Editing a nanobody against a globin domain-containing protein

The target is a globin domain-containing protein with this sequence: MGLTTEQVSLVQTSWAKCVPIADVAADLFYNKLFELDPELRPLFPADLANQKKKLMDMITIAVDGLTDLAALVPAVQDLGRRHATFYKVTAPMFDTVGAALLDTLEKGLGESWDAEHKEAWTLVYGVLSKTMIDAGDAAVAAA

The binder is a nanobody, numbered sequentially along its chain, and starts as: QVQLQESGGGLVQPGGSLRLSCAASGTPLSPDFVGWYRQAPGKERELVASILSGGYLLYAESVEGRFTISRDNVKNTLYLQMNSLKPEDTAMYYCRDEKRNSWGQGTQVTVSS

In silico complex, binder last:
């Protein structure tokens, strides 16, 4: 199941609308993440400033890389390995992350958000999260 | 081209209250995505509160329940009511029209006994 050229463009153009409000988007994301699963909060530092920057940079890199997935995959696999081995992030936590991301985009895009955006972003997140999960599972098994 | 001017800062004791105002001129404030940021010495500027689409109110975790953002469209003014102030709230406070990336000059809030 691949992304269509139209879906890639839709994700890239909608993310470009979120970049000017990156500070708002980052706060929306973490507020929603911890609302959905309060037990995650202690895994993060009290001051989230660094995590917010890393989140926004990571999403931007991933979204920009959708036009060349072969070049993107190694970076996403490395991210998955680090999350699994260093942070002990598991597959169910990626579902919670995905829900928080979609909620953030809905609030950040407002009237620009529709069913096509939701479908495209769900597919993109599904591909990226599966790539991360598979690499993370392999890394944990090898340890 | 929106011009933003903050006021209402000052020195206050812990537990006290202040109300910040941000008057907009030139053009009206955007209908949504307008908010307050703060920067303490040696720290990066951080979001404090924002009014989003549909009137949704976003607060930083550290100020939730103590601060209230609001706006008056007739006066073209954004407000931040700050209650139960703590020394950690000491910072320069800025209003921002998010999508325009327009900032005010800031107003100092100092919470000290």
């Amino acid at each position: 199941m691949g992304l269509t050229t139209e879906q890639v463009s839709l994700v890239q153009t909608s993310w470009a609308k979120c970049v000017p409000i990156a500070d708002v988007a980052a706060d929306l994301f973490y507020n929603k993440l911890f609302e959905l699963d309060p037990e995650l909060r202690p895994l993060f530092p009290a001051d989230l400033a660094n995590q917010k920057k890393k989140l926004m940079d990571m999403i931007t890199i991933a979204v920009d890389g959708l036009t060349d997935l072969a070049a993107l995959v190694p970076a996403v696999q490395d991210l998955g390995r680090r999350h699994a081995t260093f942070y002990k992030v598991t597959a169910p936590m990626f579902d919670t992350v995905g829900a928080a991301l979609l909620d953030t985009l809905e609030k950040g895009l407002g009237e620009s958000w529709d069913a096509e955006h939701k479908e495209a972003w769900t597919l993109v997140y599904g591909v990226l999260s599966k790539t991360m999960i598979d690499a993370g599972d392999a890394a944990v098994a090898a340890a | 081209q929106v011009q933003l001017q903050e006021s209402g800062g000052g020195l206050v004791q812990p537990g006290g209250s202040l109300r910040l105002s941000c008057a907009a001129s030139g053009t009206p404030l955007s209908p949504d995505f307008v908010g307050w940021y703060r920067q303490a010495p040696g720290k990066e500027r951080e979001l404090v509160a924002s009014i989003l689409s549909g009137g949704y109110l976003l607060y930083a975790e550290s100020v939730e329940g103590r601060f209230t953002i609001s706006r008056d469209n007739v006066k073209n003014t954004l407000y931040l009511q700050m209650n139960s102030l703590k020394p950690e709230d000491t910072a320069m406070y800025y209003c921002r029209d998010e999508k325009r990336n327009s900032w005010g000059q800031g107003t100092q809030v100092t919470v000290s006994s």

All structures and binding outcomes here are computed predictions, and none has been checked by experiment.

Round 1 tries K99E in the binder's CDR3 loop, where Lys99 only grazes the target's Ile21. Here K99E is predicted to lower binding sharply, and the variant has no reliable docked position. So faint a contact hardly explains the loss, but the new negative charge may be unwelcome on a target surface that includes the acidic Asp23.

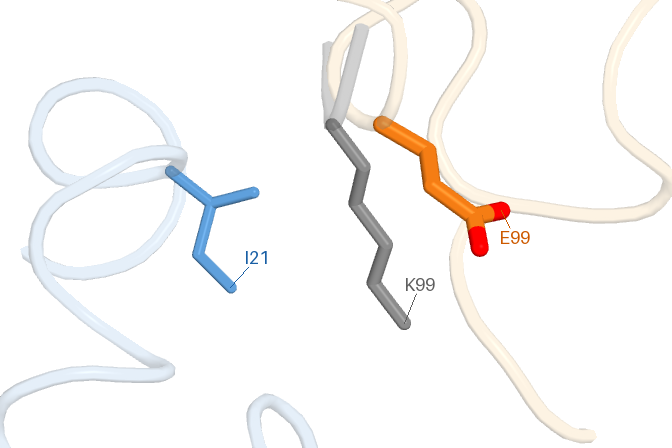
K99E beside target Ile21, overlaid on the earlier pose, with the old side chain gray, the new one orange and target residues blue. These views use one predicted model apiece and draw its polar contacts as dashes; a bond that most other predictions lack is treated as absent in the text.

Round 2 returns to the starting design with Y56E/R96Y. Tyr56 in CDR2 rests against the target's Lys107, and Arg96 in CDR3 forms a salt bridge with the target's Asp23. Versus the running best, this variant is predicted to be a far weaker binder, with no trustworthy pose. Tyrosine cannot supply arginine's positive charge, so the broken salt bridge is a plausible cause, although either edit could be responsible.

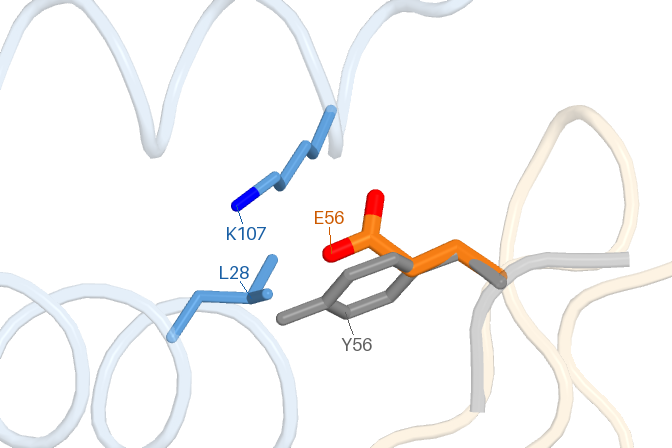
Y56E near target Leu28 and Lys107, overlaid on the earlier pose.

Round 3 makes the CDR2 edits L52I/L58F. Both binder leucines touch the target's Val24 and Leu28, and Leu58 also meets Asp27. In our computational screen, L52I/L58F is predicted to strengthen binding, and it becomes the running best. Ile52 now leans on the target's Lys107, while Phe58 lies across Asp27, Leu28 and Asn31.

A broad aromatic ring may cover this helical surface better than leucine does, but the two edits share the credit. The gain comes despite losses elsewhere: binder Tyr37 leaves target Asp23, binder Tyr59 loses its backbone hydrogen bond to target Asn31, and binder Glu61 loses its salt bridge with target Arg41. The binder's Glu98 also ends up near the target's like-charged Asp23.

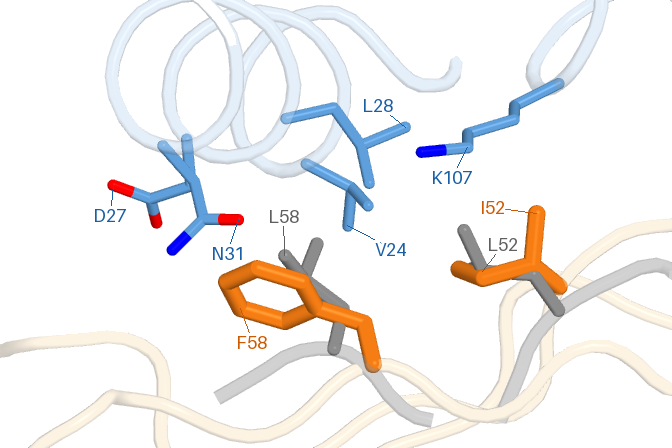
L52I/L58F with target Val24, Asp27, Leu28, Asn31 and Lys107.

Round 4 tests Y56N alone, replacing the ring that rests on the target's Lys107. It seems from the prediction that the Y56N variant binds more strongly than the running best, so the edit is carried forward. Asn56 makes no lasting contact with the target, and the contacts do not explain the gain. Perhaps a small polar residue sits more comfortably in solvent and leaves its neighbors room to settle.

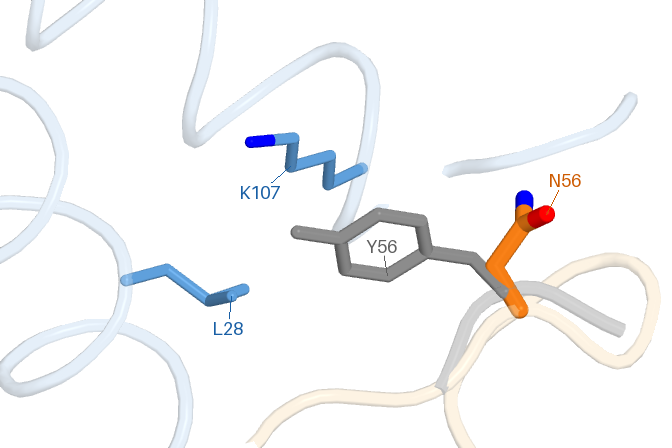
Y56N near target Leu28 and Lys107.

Round 5 tries S53Q in CDR2, where Ser53 hydrogen-bonds to the backbone of the target's Lys107. Here S53Q lowers predicted binding and is set aside. Gln53 reaches farther along the target, bonding to the backbone of Leu109 and touching Leu109 and Gly110, while binder Ile52 loses hold of Lys107. The longer side chain may gain its contacts by nudging CDR2 out of place.

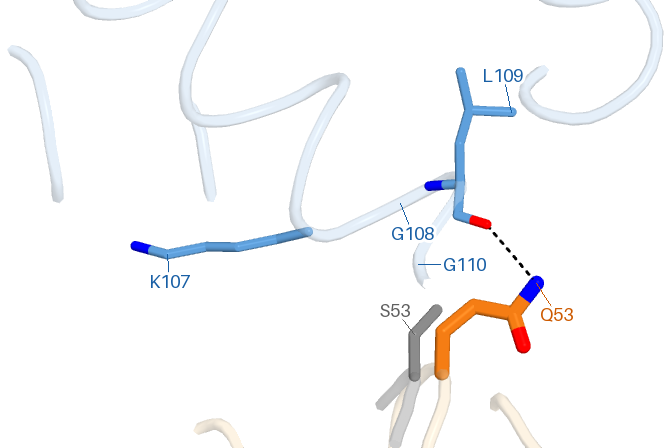
S53Q with target Lys107, Gly108, Leu109 and Gly110.

Round 6 makes F58I, removing the ring that spans the target's Asp27, Leu28 and Asn31. Versus the running best, the F58I variant is expected to be a much weaker binder. Ile58 reaches only Leu28. The binder's Ile52 also parts from target Lys107, and its Glu98 from target Ile21. Isoleucine is hydrophobic too, so the likely problem is shape: a compact, branched side chain cannot cover the same stretch of helix.

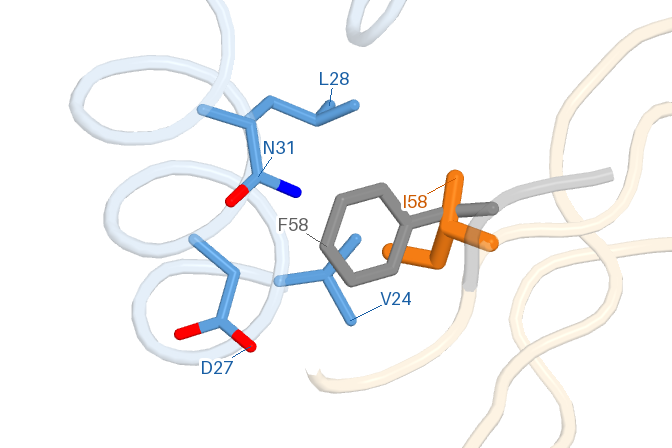
F58I with target Val24, Asp27, Leu28 and Asn31.

Round 7 turns to CDR1 with F33W. Phe33 sits on a nonpolar patch formed by the target's Ile21, Val24 and Gly108. In our computational screen, F33W is predicted to weaken binding. Trp33 keeps those partners and adds Leu28 and Lys107, but binder Ile52 no longer touches Lys107. The larger ring probably crowds a space that phenylalanine already fills, so touching more of the target need not mean fitting it better.

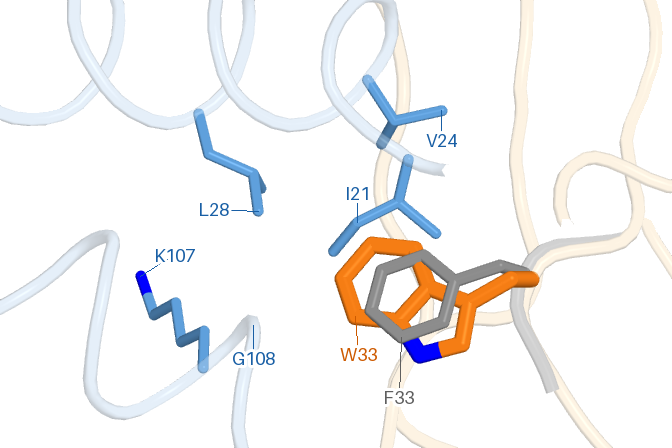
F33W with target Ile21, Val24, Leu28, Lys107 and Gly108.

Round 8 combines F58M/K99Y. Phe58 covers the target's Asp27, Leu28 and Asn31, and in the running best Lys99 lies against the target's Ile21. It seems that this variant binds far less strongly than the running best, as modelled. Met58 keeps Asp27 and Leu28 but misses Asn31, Tyr99 touches Pro20 as well as Ile21, and binder Ile52 comes off Lys107. Losing the rigid ring, the positive charge or both could account for the drop.

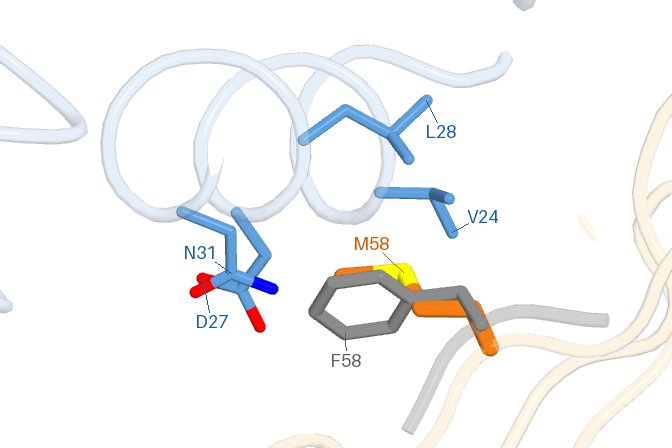
F58M with target Val24, Asp27, Leu28 and Asn31.

Round 9 tests S53A, deleting the hydroxyl that bonds to the backbone of the target's Lys107. Here S53A keeps predicted binding about steady, and the running best retains serine. Ala53 only brushes the target's Lys107 and Gly110. The hydrogen bond thus appears dispensable, perhaps because water can satisfy the same backbone group. Taken with the glutamine result, this suggests that small size matters more here than polarity.

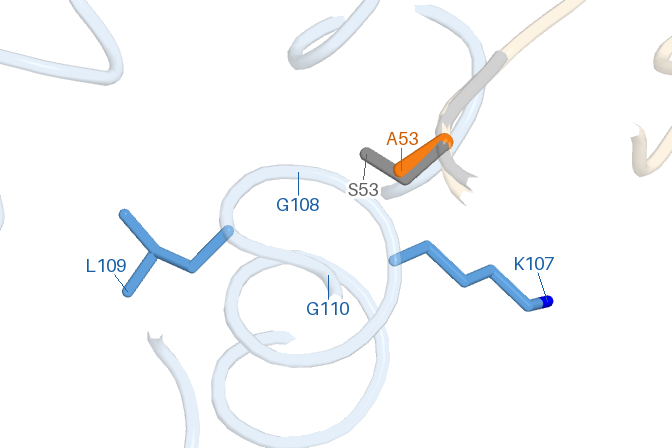
S53A with target Lys107, Gly108, Leu109 and Gly110.

Round 10 makes Y59F in CDR2, where Tyr59 has only a glancing contact with the target's Asn31. Versus the running best, the Y59F variant is predicted to be a roughly equal binder, and it is not adopted. Phe59 has no persistent contact with the target. The tyrosine hydroxyl probably contributes little at this edge of the interface.

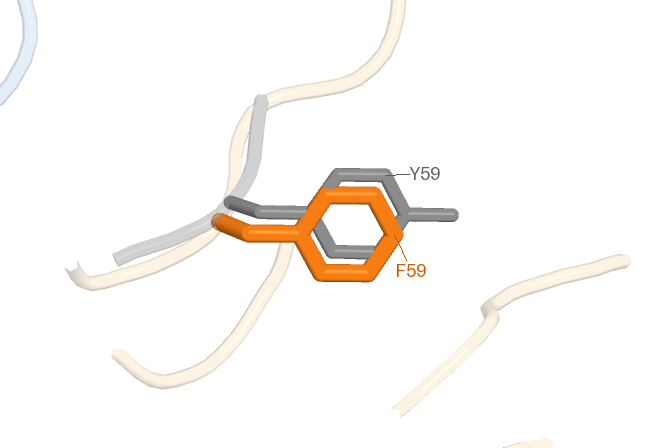
Y59F, with no target residue close enough to be drawn.

Round 11 tries E98M in CDR3. Glu98 lies against the target's Ile21 and Val24, with its negative charge close to that of Asp23. In our computational screen, E98M is predicted to weaken binding severely. Met98 keeps Ile21 and Val24 and removes the like-charge pairing, yet contacts fall away elsewhere: binder Leu47 from target Asp27, Ile52 from Lys107, and Phe58 from Asn31. The local chemistry does not explain this. Glutamate may help shape CDR3 and thereby set the angle of the whole binder.

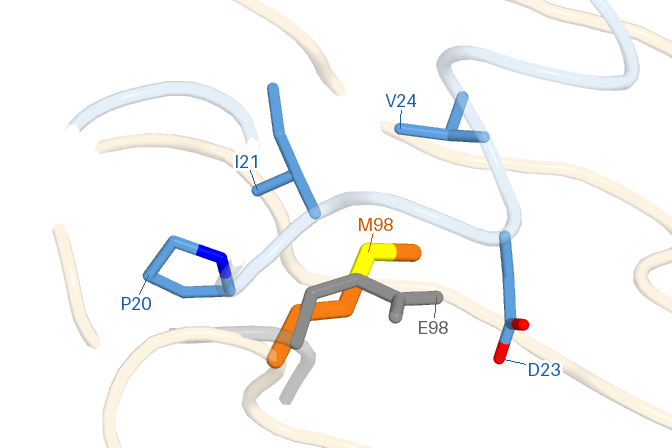
E98M with target Pro20, Ile21, Asp23 and Val24.

Round 12 puts E98Y at the same site, where glutamate meets the target's Ile21 and Val24 near Asp23. It seems from the prediction that the E98Y variant binds much less strongly than the running best, and no dependable pose emerges. Both a flexible and an aromatic replacement fare badly, which suggests that glutamate has a role outweighing any repulsion from Asp23.

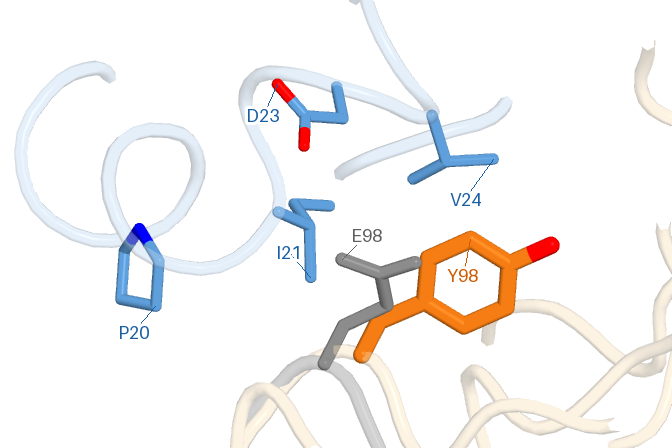
E98Y with target Pro20, Ile21, Asp23 and Val24.

Round 13 makes F33H, changing the ring that sits on the target's Ile21, Val24 and Gly108. Here F33H is computed to lower binding steeply, leaving the placement of the binder uncertain. Histidine is smaller and more polar, and burying its nitrogens against nonpolar residues is likely to be costly. With tryptophan apparently too large, phenylalanine looks well matched in both size and character.

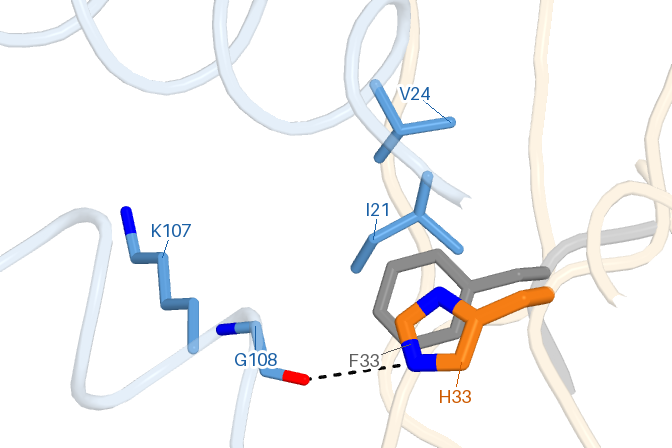
F33H with target Ile21, Val24, Lys107 and Gly108.

Round 14 pairs F58L/R96Y. Phe58 spans the target's Asp27, Leu28 and Asn31, while Arg96 pairs with its Asp23. Versus the running best, this variant is expected to be a far weaker binder, and it finds no convincing pose. The starting design docks with leucine at 58, whereas both variants containing R96Y lack a reliable pose. That casts suspicion on the missing salt bridge, although R96Y is never tested alone.

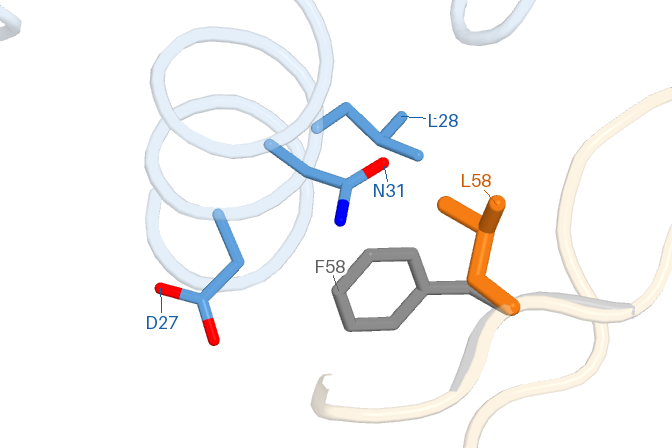
F58L with target Asp27, Leu28 and Asn31, overlaid on the earlier pose.

Round 15 tries S50W in CDR2, where Ser50 just reaches the target's Val24. In our computational screen, S50W is predicted to weaken binding greatly. Trp50 presses on Val24, and the interface rearranges around it. The binder's Tyr37 gains packing and a hydrogen bond with target Asp27, and its Glu44 forms a salt bridge with target Arg41. Meanwhile binder Leu47 leaves Val24, Phe58 leaves Asp27, and Ser53 loses its bond to Lys107. What looks like spare room is probably too tight for tryptophan, which may act as a wedge.

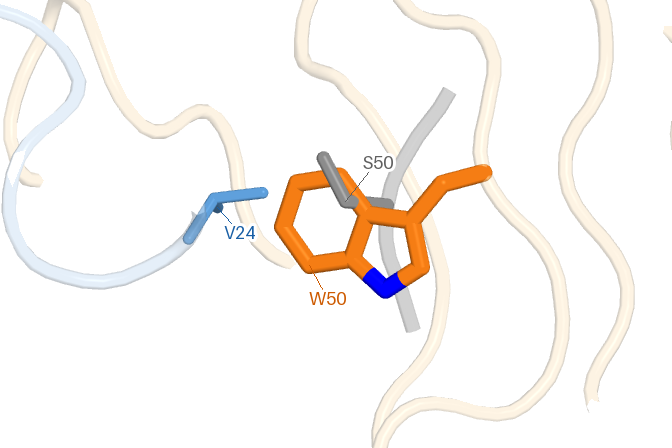
S50W with target Val24.

Round 16 combines F58L/K99L, replacing the ring on the target's Asp27, Leu28 and Asn31 and the lysine on its Ile21. It seems that this variant binds far less strongly than the running best in the prediction, which gives it no settled position. Leucine might be expected to suit Ile21, yet every variant lacking Lys99 has fared poorly. The positive charge may matter, though its loss cannot be separated here from the loss of Phe58.

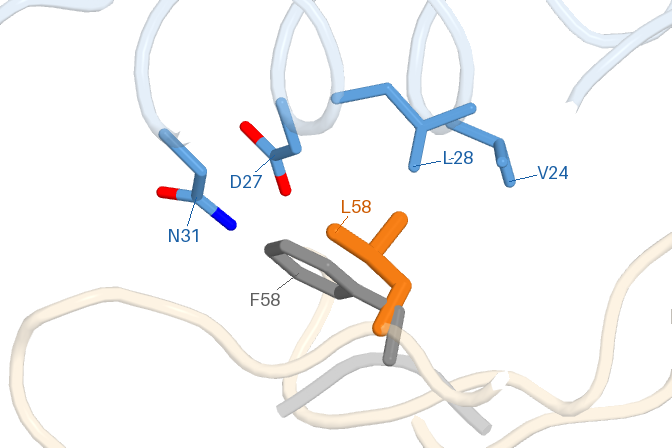
F58L with target Val24, Asp27, Leu28 and Asn31.

Round 17 tests S53W/F58R. Ser53 bonds to the backbone of the target's Lys107, and Phe58 covers its Asp27, Leu28 and Asn31. Here S53W/F58R is predicted to lower binding drastically, with no credible pose. Tryptophan may overfill a site that seems to prefer small residues. Arginine could in principle pair with Asp27, but would also put a charge against the nonpolar Leu28. Either edit could cause the loss.

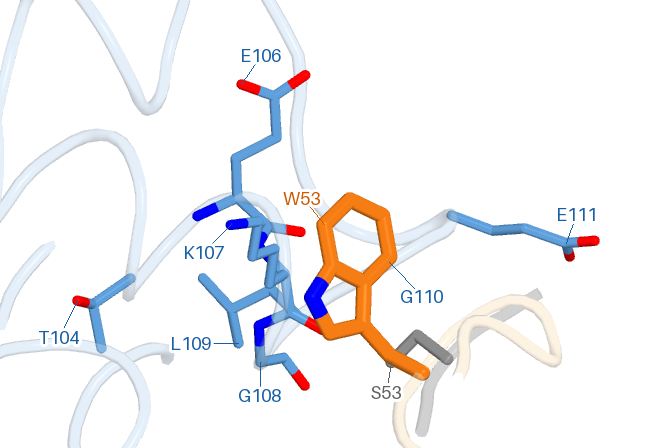
S53W beside target Thr104 and the stretch from Glu106 to Glu111, overlaid on the earlier pose.

The best design overall comes from round 4 and carries L52I/Y56N/L58F. It is predicted to bind better than the starting design, with a confidently modelled interface, and its sequence is: QVQLQESGGGLVQPGGSLRLSCAASGTPLSPDFVGWYRQAPGKERELVASIISGGNLFYAESVEGRFTISRDNVKNTLYLQMNSLKPEDTAMYYCRDEKRNSWGQGTQVTVSS

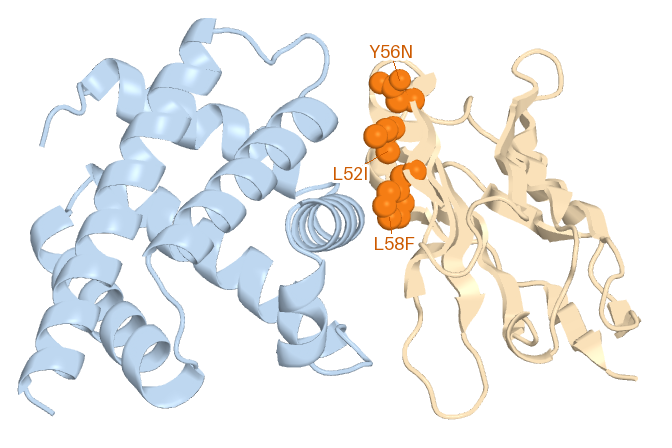
The final complex, with the target pale blue, the binder pale orange and the side chains that differ from the start as orange spheres.

For this target, the predictions favor closely fitted hydrophobic side chains on the helical surface around Val24 and Leu28. On the binder, that means phenylalanine at 33 against the target's Ile21, Val24 and Gly108, and phenylalanine at 58 across its Asp27, Leu28 and Asn31. Binder Leu47 supports them on Val24 and Asp27, Ile52 rests on Lys107, and Glu44 touches Ala49.

The predictions also favor keeping the charged residues of the binder's CDR3: Arg96 for its salt bridge with target Asp23, Lys99 beside target Ile21, and Glu98 on Ile21 and Val24 despite the nearby like charge. Binder positions 50 and 53 appear best kept small, asparagine is preferred to tyrosine at 56, and either tyrosine or phenylalanine serves at 59. The changes to avoid are added bulk at 33, 50 or 53, a polar ring at 33, loss of the aromatic ring at 58, and hydrophobic or charge-reversing replacements for those CDR3 charges, even when they promise new contacts.